# Nanobody mutations against an Actinomycetota acylphosphatase

The target is an acylphosphatase from Actinomycetota.

Target sequence: MSDSATGPAGSTTAVRLVVRGDVQGVGYRAAAGSRAQELGLVGWVRNEADGTVALHVEGPPEAVDEMVAWSRQGPSSASVEGVDEREAEPHGPSAFDVRA

Starting nanobody, numbered sequentially along the chain: QVQLVESGGGLVQAEGSLRLSCLVSGDDFDLYAAGWYRQAPGKQREFVARIRSTGVTNYADSVRGRFTISKDNSKKTLYLQMGSLQPEDTAVYYCRLVTYLGYWGQGTQVTVSS

Predicted structure:
Amino acid sequence: MSDSATGPAGSTTAVRLVVRGDVQGVGYRAAAGSRAQELGLVGWVRNEADGTVALHVEGPPEAVDEMVAWSRQGPSSASVEGVDEREAEPHGPSAFDVRA
Amino acid sequence: QVQLVESGGGLVQAEGSLRLSCLVSGDDFDLYAAGWYRQAPGKQREFVARIRSTGVTNYADSVRGRFTISKDNSKKTLYLQMGSLQPEDTAVYYCRLVTYLGYWGQGTQVTVSS
């Protein structure tokens, strides 16, 4: 049984994530962009000066939950030590932007 | 390996209450969203309630105001307090931990008689 479960229709949630670990220069942002597109999410991902990767993720709560779970794993080339999650305000971007 | 074990189901009269528990074995229970789903005979599995690692909760409209999801991170246990039960709530209830692999429990039967 794969993804047969459904959640509340029409609702949107947004979260901010900060990913710690060996996560820059290892393809994390590109992988995050691909996963967000698979899940139908919008937002952005970027590297931070302190060595973390930040994300803003908006979409249906079920898809956001799956993205948060993915972010703690990342691509096989990354070593994620932790992800800090907080609620964010949705601001309705049209796509998921992989930033520098 | 993550295992999820639901308990607390049973037969209850309409307007009664039950509390379901889901014990999660394995690491990182507190890092992931967790939730309850249910499946009545002949129907698709449907969302009931979710709690995120931040503590934010969401409910299906059909249970809002009657059911309460909560968790105890120290006991690695997810709860569903079900009140004002109706025959339409009869279903197998499943807990889920939303990891990359999407773990599910085996389910617990709730039967609400009129």

All structures and outcomes here are computed predictions, not measurements.

## CDR1 and CDR3

Trial 1 applies L31M/Y32L in CDR1 and R96K in CDR3. The starting design, the first template, has no reliable pose, so the old residues have no assignable contacts. The predicted binding outcome against that template is a loss. The variant also lacks a reliable pose, leaving no structural explanation.

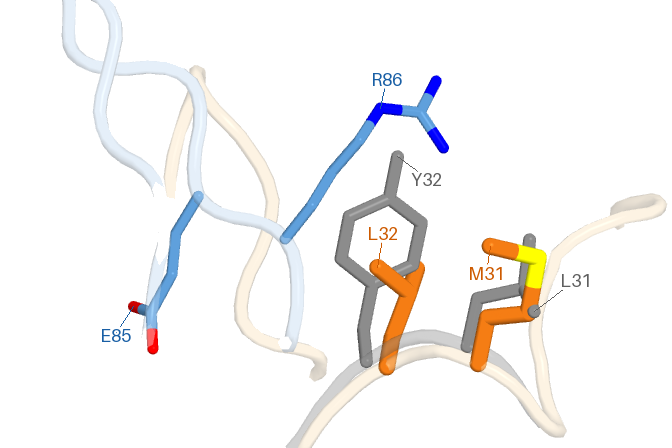
Y32L and L31M near target Glu85 and Arg86, with the old binder laid onto the new pose, old side chains in gray, new ones in orange and target residues in blue. In every panel, a dashed line is a polar contact in that particular model; the text counts only contacts that most of the models share.

Trial 2 applies Y100P/G102S to CDR3, again with no known contacts. With these mutations, predicted binding goes up sharply, and the variant becomes the template. A defined pose appears, with binder Pro100 against target Ala69 and Gln73, while binder Ser102 makes no lasting contact. Adding proline and removing glycine may both stiffen the loop, but their contributions cannot be separated.

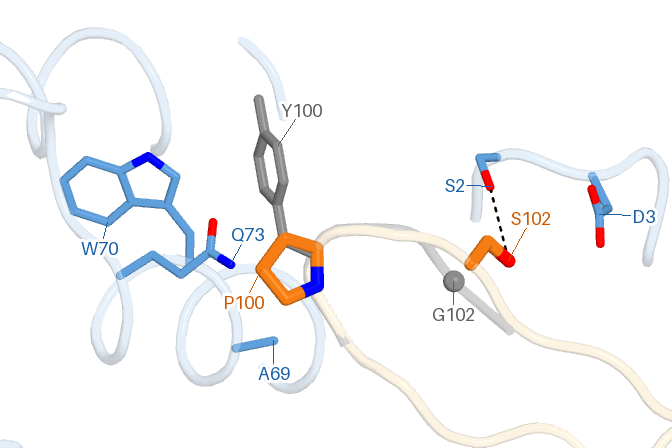
Y100P and G102S, with target Ala69, Trp70 and Gln73.

Trial 3 tests L31F/S102E. Binder Leu31 lies against target Arg72 and hydrogen-bonds to it through the backbone, while binder Ser102 is free of the target. The variant's modelled grip is far looser than before, and the pose becomes uncertain. Phenylalanine may be too bulky at 31, or the added negative charge may suit this acidic target poorly.

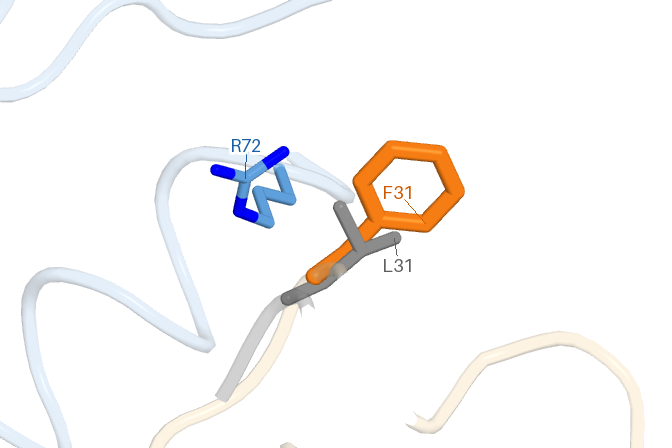
L31F, with target Arg72.

## Around the target's glutamates

Trial 4 makes R50L/V56D in CDR2. Binder Arg50 rests on target Pro61 and Glu62 and forms salt bridges with Glu62 and Asp65, while binder Val56 contacts target Glu87. The variant is predicted to be much less able to bind, and has no dependable pose. Removing a positive charge and placing aspartate near a glutamate probably both work against it.

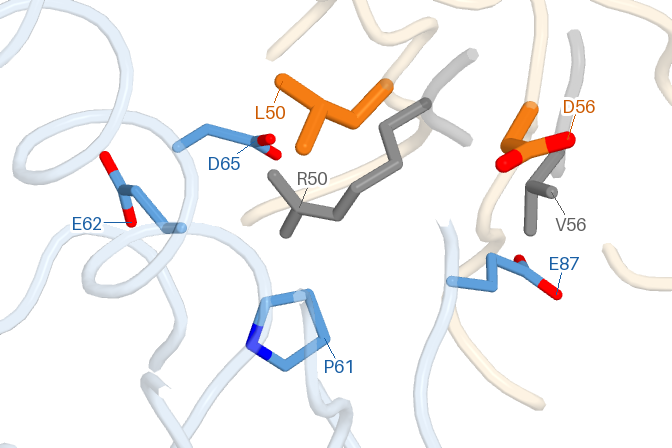
R50L and V56D, with target Pro61, Glu62, Asp65 and Glu87.

Trial 5 combines L31Q/R96F, changing the binder leucine beside target Arg72 and the binder arginine that pairs with target Glu66. Relative to the template, the mutations greatly weaken the computed association. No trustworthy pose remains. Phenylalanine cannot form the salt bridge, a plausible cause, though glutamine may also be a poor substitute for leucine.

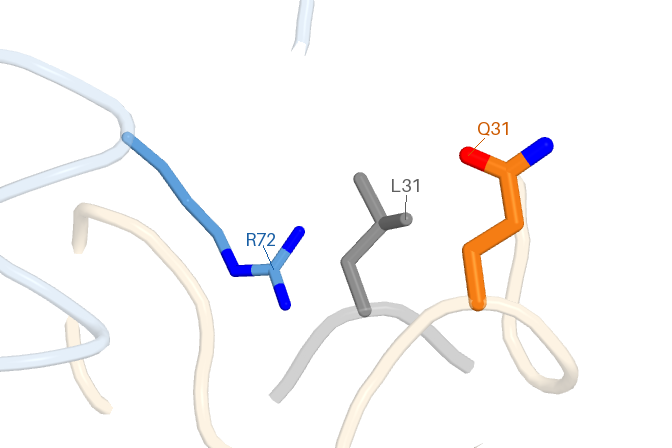
L31Q, with target Arg72.

Trial 6 tests V56A/N58D in CDR2, where binder Val56 meets target Glu87 and binder Asn58 grazes target Pro61. The variant is expected to roughly equal the template, which is kept. Binder Ala56 and Asp58 only brush those same partners. Binder Arg50 loses its contacts with target Glu62, which binder Tyr37 now touches, and binder Arg52 loses a hydrogen bond to target Thr13. These contacts appear to tolerate some rearrangement.

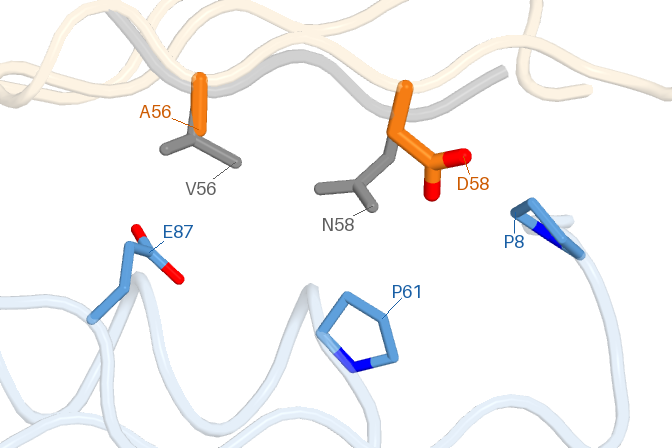
N58D and V56A, with target Pro8, Pro61 and Glu87.

Trial 7 makes T54V/V98H. In CDR2, binder Thr54 contacts target Glu85, and in CDR3, binder Val98 sits against target Asp65 and Glu66. The predicted outcome is a large loss, with no reliable pose. Histidine may crowd the target helix, and valine removes a hydroxyl near acidic side chains, so either could be responsible.

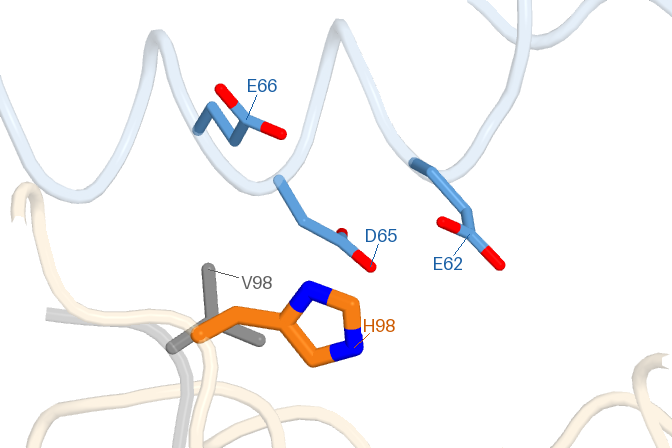
V98H, with target Glu62, Asp65 and Glu66.

## The loop edges and position 100

Trial 8 applies D30E/S53A/N58D. Binder Asp30 in CDR1 has no persistent contact, Ser53 in CDR2 hydrogen-bonds to target Glu85, and binder Asn58 grazes target Pro61. Predicted binding goes up, and all three mutations enter the template. Binder Glu30 stays clear of the target, Ala53 only skims target Glu85, and binder Asp58 lightly touches target Pro8 and Pro61. The serine's hydrogen bond seems dispensable, but the contacts do not explain the gain.

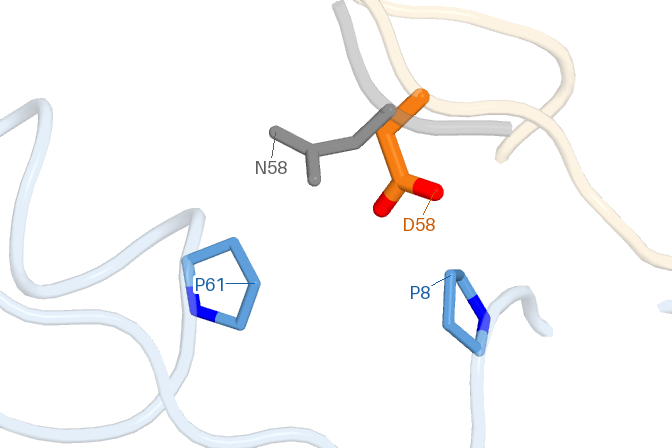
N58D, with target Pro8 and Pro61.

Trial 9 tests A34S in CDR1 with L101P in CDR3, where neither old residue steadily touches the target. The variant's modelled grip is tighter than before, and it becomes the template. The new residues make no steady contact either, and binder Tyr37 loses a hydrogen bond to target Glu62. Any benefit is probably indirect, perhaps through loop shape.

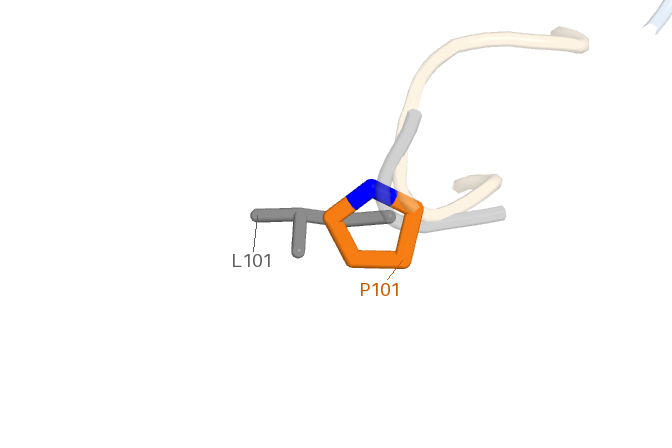
L101P, with no target residue close enough to be drawn.

Trial 10 pairs D28T in CDR1 with P100Y, which restores the original tyrosine. Binder Asp28 makes no lasting contact, while Pro100 lies against target Ala69 and Gln73. The variant is predicted to be better able to bind, and both mutations are carried forward. Binder Tyr100 keeps those partners and also reaches target Trp70, while binder Thr28 remains free. Binder Arg50 gains contact with target Glu62, and binder Arg52 with target Val15 and Glu85. The larger ring and the removal of a negative charge may each help. Tyr100 gave no reliable pose in the starting design, so its value seems to depend on the surrounding sequence.

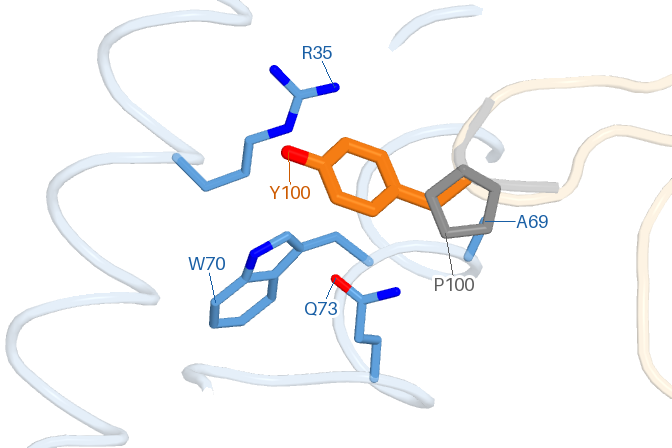
P100Y, with target Ala69, Trp70 and Gln73.

## The CDR1 and CDR2 contact faces

Trial 11 makes R50Y/V56Y. Binder Arg50 now rests on target Pro61 and Glu62, and binder Val56 on target Glu87. Relative to the template, the computed association weakens greatly. Binder Tyr50 touches target Pro8, Pro61, Glu62 and Asp65, hydrogen-bonding to the last, but binder Tyr56 has no steady partner. Binder Phe47 gains contact with target Thr6 and Gly7, and binder Tyr37 hydrogen-bonds to target Glu62. Meanwhile binder Leu31 releases target Arg72, and binder Arg52 loses its bond to target Thr13. The two rings may shift the binder, trading established contacts for less useful ones.

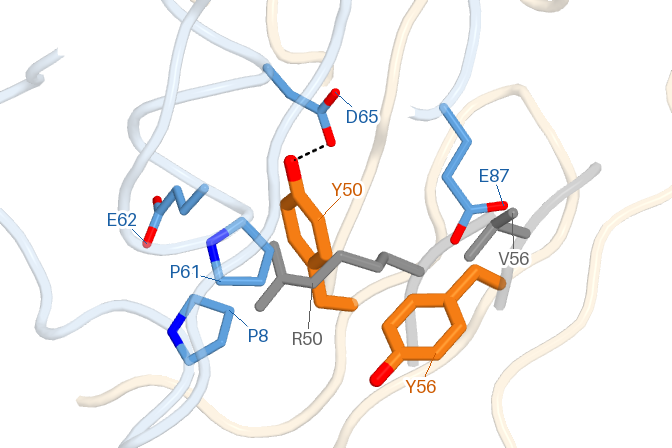
R50Y and V56Y, with target Pro61, Glu62, Asp65 and Glu87.

Trial 12 tests Y32K/D58F. Binder Tyr32 lies against target Ala69 and Arg72, and binder Asp58 grazes target Pro61. The variant is expected to fall short of the template. Binder Lys32 keeps only target Arg72, a like charge, while binder Phe58 settles against target Pro61 and binder Tyr100 gains a backbone hydrogen bond to target Gln73. Binder Leu31, Ala33 and Arg50 lose packing with target Arg72, Asp65 and Pro61, respectively. Loosening CDR1 probably outweighs the new contacts.

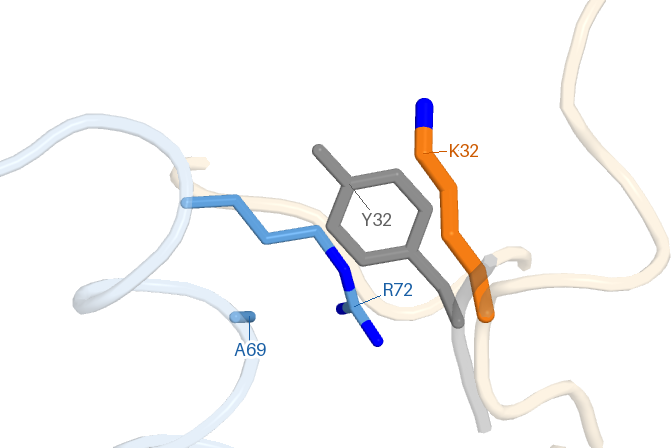
Y32K, with target Ala69 and Arg72.

Trial 13 applies Y32M/Y100P to the two binder tyrosines that share target Ala69. Binder Tyr32 also meets target Arg72, and binder Tyr100 meets target Trp70 and Gln73. The predicted outcome is a large loss. Binder Met32 has no lasting contact, and Pro100 keeps only target Ala69. Binder Arg52 loses packing with target Val15 and Glu85, although binder Tyr37 gains a hydrogen bond to target Glu62. Removing both rings likely leaves too little of this helix covered.

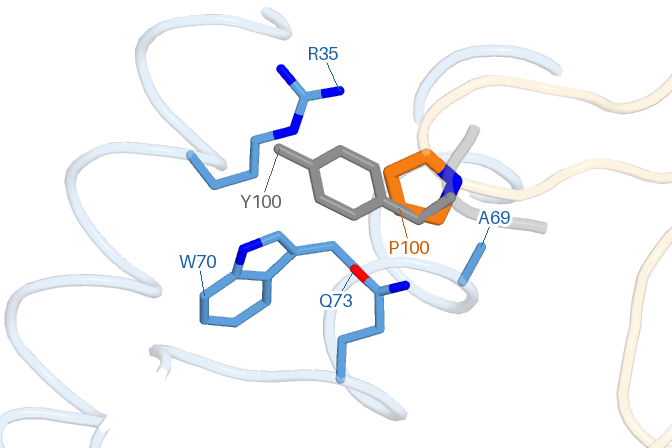
Y100P, with target Ala69, Trp70 and Gln73.

Trial 14 makes L31D/R52L. Binder Leu31 holds target Arg72. Binder Arg52 in CDR2 hydrogen-bonds to target Thr13, lies against target Val15 and Glu85, and forms salt bridges with target Asp65 and Glu87. With these mutations, predicted binding drops steeply, and the pose is no longer reliable. Leucine cannot reproduce the arginine's polar network, a likely cause, though the aspartate may contribute.

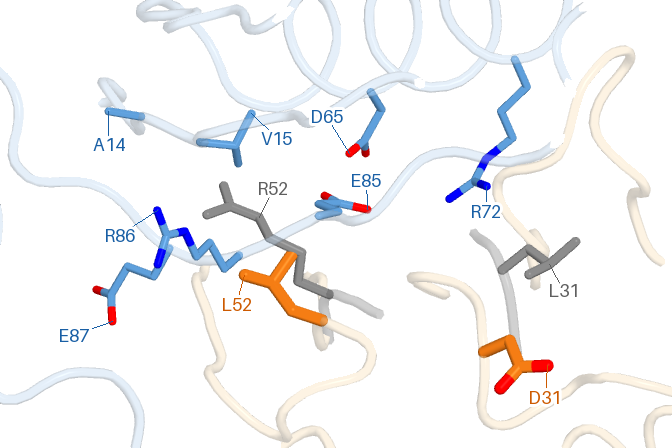
R52L and L31D, with target Val15, Asp65, Arg72, Glu85 and Glu87.

Trial 15 tests A33P/T54V. Binder Ala33 in CDR1 touches target Asp65, while binder Thr54 contacts target Glu85 and Glu87 and hydrogen-bonds to the latter. The variant's modelled grip is far looser than before. Binder Pro33 still meets target Asp65, but binder Val54 only skims target Glu85. Binder Arg52 loses its salt bridge to target Glu87, and binder Tyr100 leaves target Ala69. Both variants containing T54V fare poorly, suggesting that the hydroxyl matters, though neither isolates it.

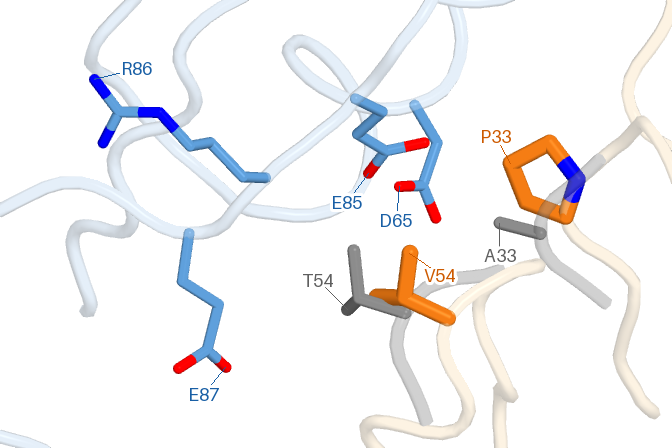
T54V and A33P, with target Asp65, Glu85 and Glu87.

Trial 16 applies Y32W/R50K. Binder Tyr32 contacts target Ala69 and Arg72, and binder Arg50 contacts target Pro61 and Glu62. The variant is predicted to be much less able to bind, and has no dependable pose. An aromatic ring and a positive charge are both retained, so exact shape probably matters at one or both positions.

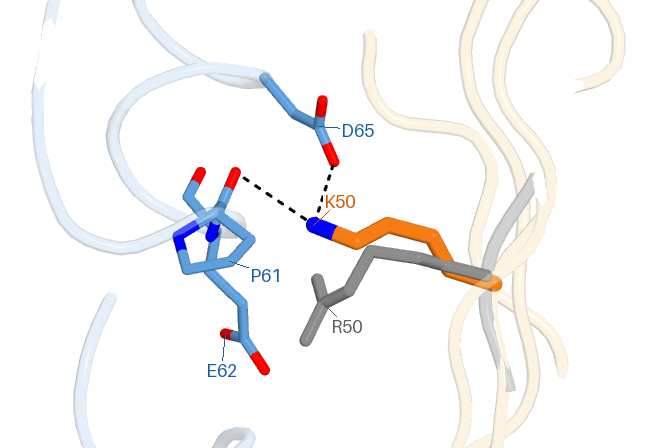
R50K, with target Pro61, Glu62 and Asp65.

## The whole interface

The best design is the template from trial 10, carrying D28T/D30E/A34S/S53A/N58D/L101P/G102S. It has a confident modelled interface and is predicted to bind far better than the starting nanobody.

Final sequence: QVQLVESGGGLVQAEGSLRLSCLVSGDTFELYASGWYRQAPGKQREFVARIRATGVTDYADSVRGRFTISKDNSKKTLYLQMGSLQPEDTAVYYCRLVTYPSYWGQGTQVTVSS

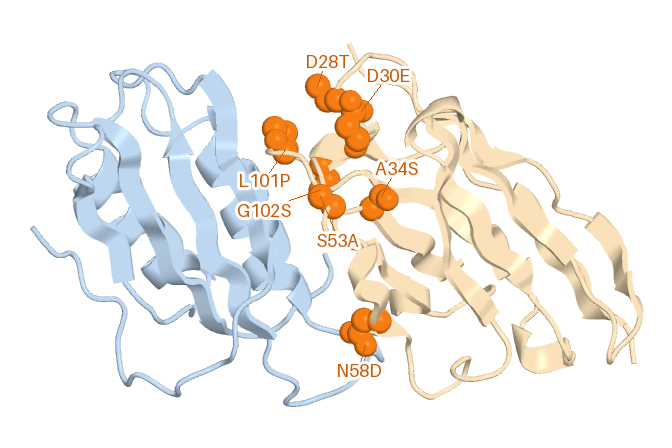
The final complex, with the target in pale blue, the binder in pale orange and side chains that differ from the start as orange spheres.

The predictions favor arginines facing the target's acidic surface. Binder Arg52 bridges target Asp65 and Glu87, binder Arg96 pairs with target Glu62 and Glu66, and binder Arg50 covers target Pro61 and Glu62. Along the target helix, they favor binder tyrosines at 32 and 100 around target Ala69, leucine at 31 against target Arg72, and compact binder Ala33 and Val98 near target Asp65. Beside target Glu87, they favor a hydroxyl at binder position 54 and a small, uncharged residue at 56.

Every mutation was tested in combination, so these preferences are inferences. The predictions argue against replacing the arginines, exchanging binder Leu31 or Tyr32 even for similar residues, and adding bulk at binder positions 56 or 98. All the retained mutations lie at positions with little or no final target contact, so the predictions favor preserving the contact residues while varying the loops around them.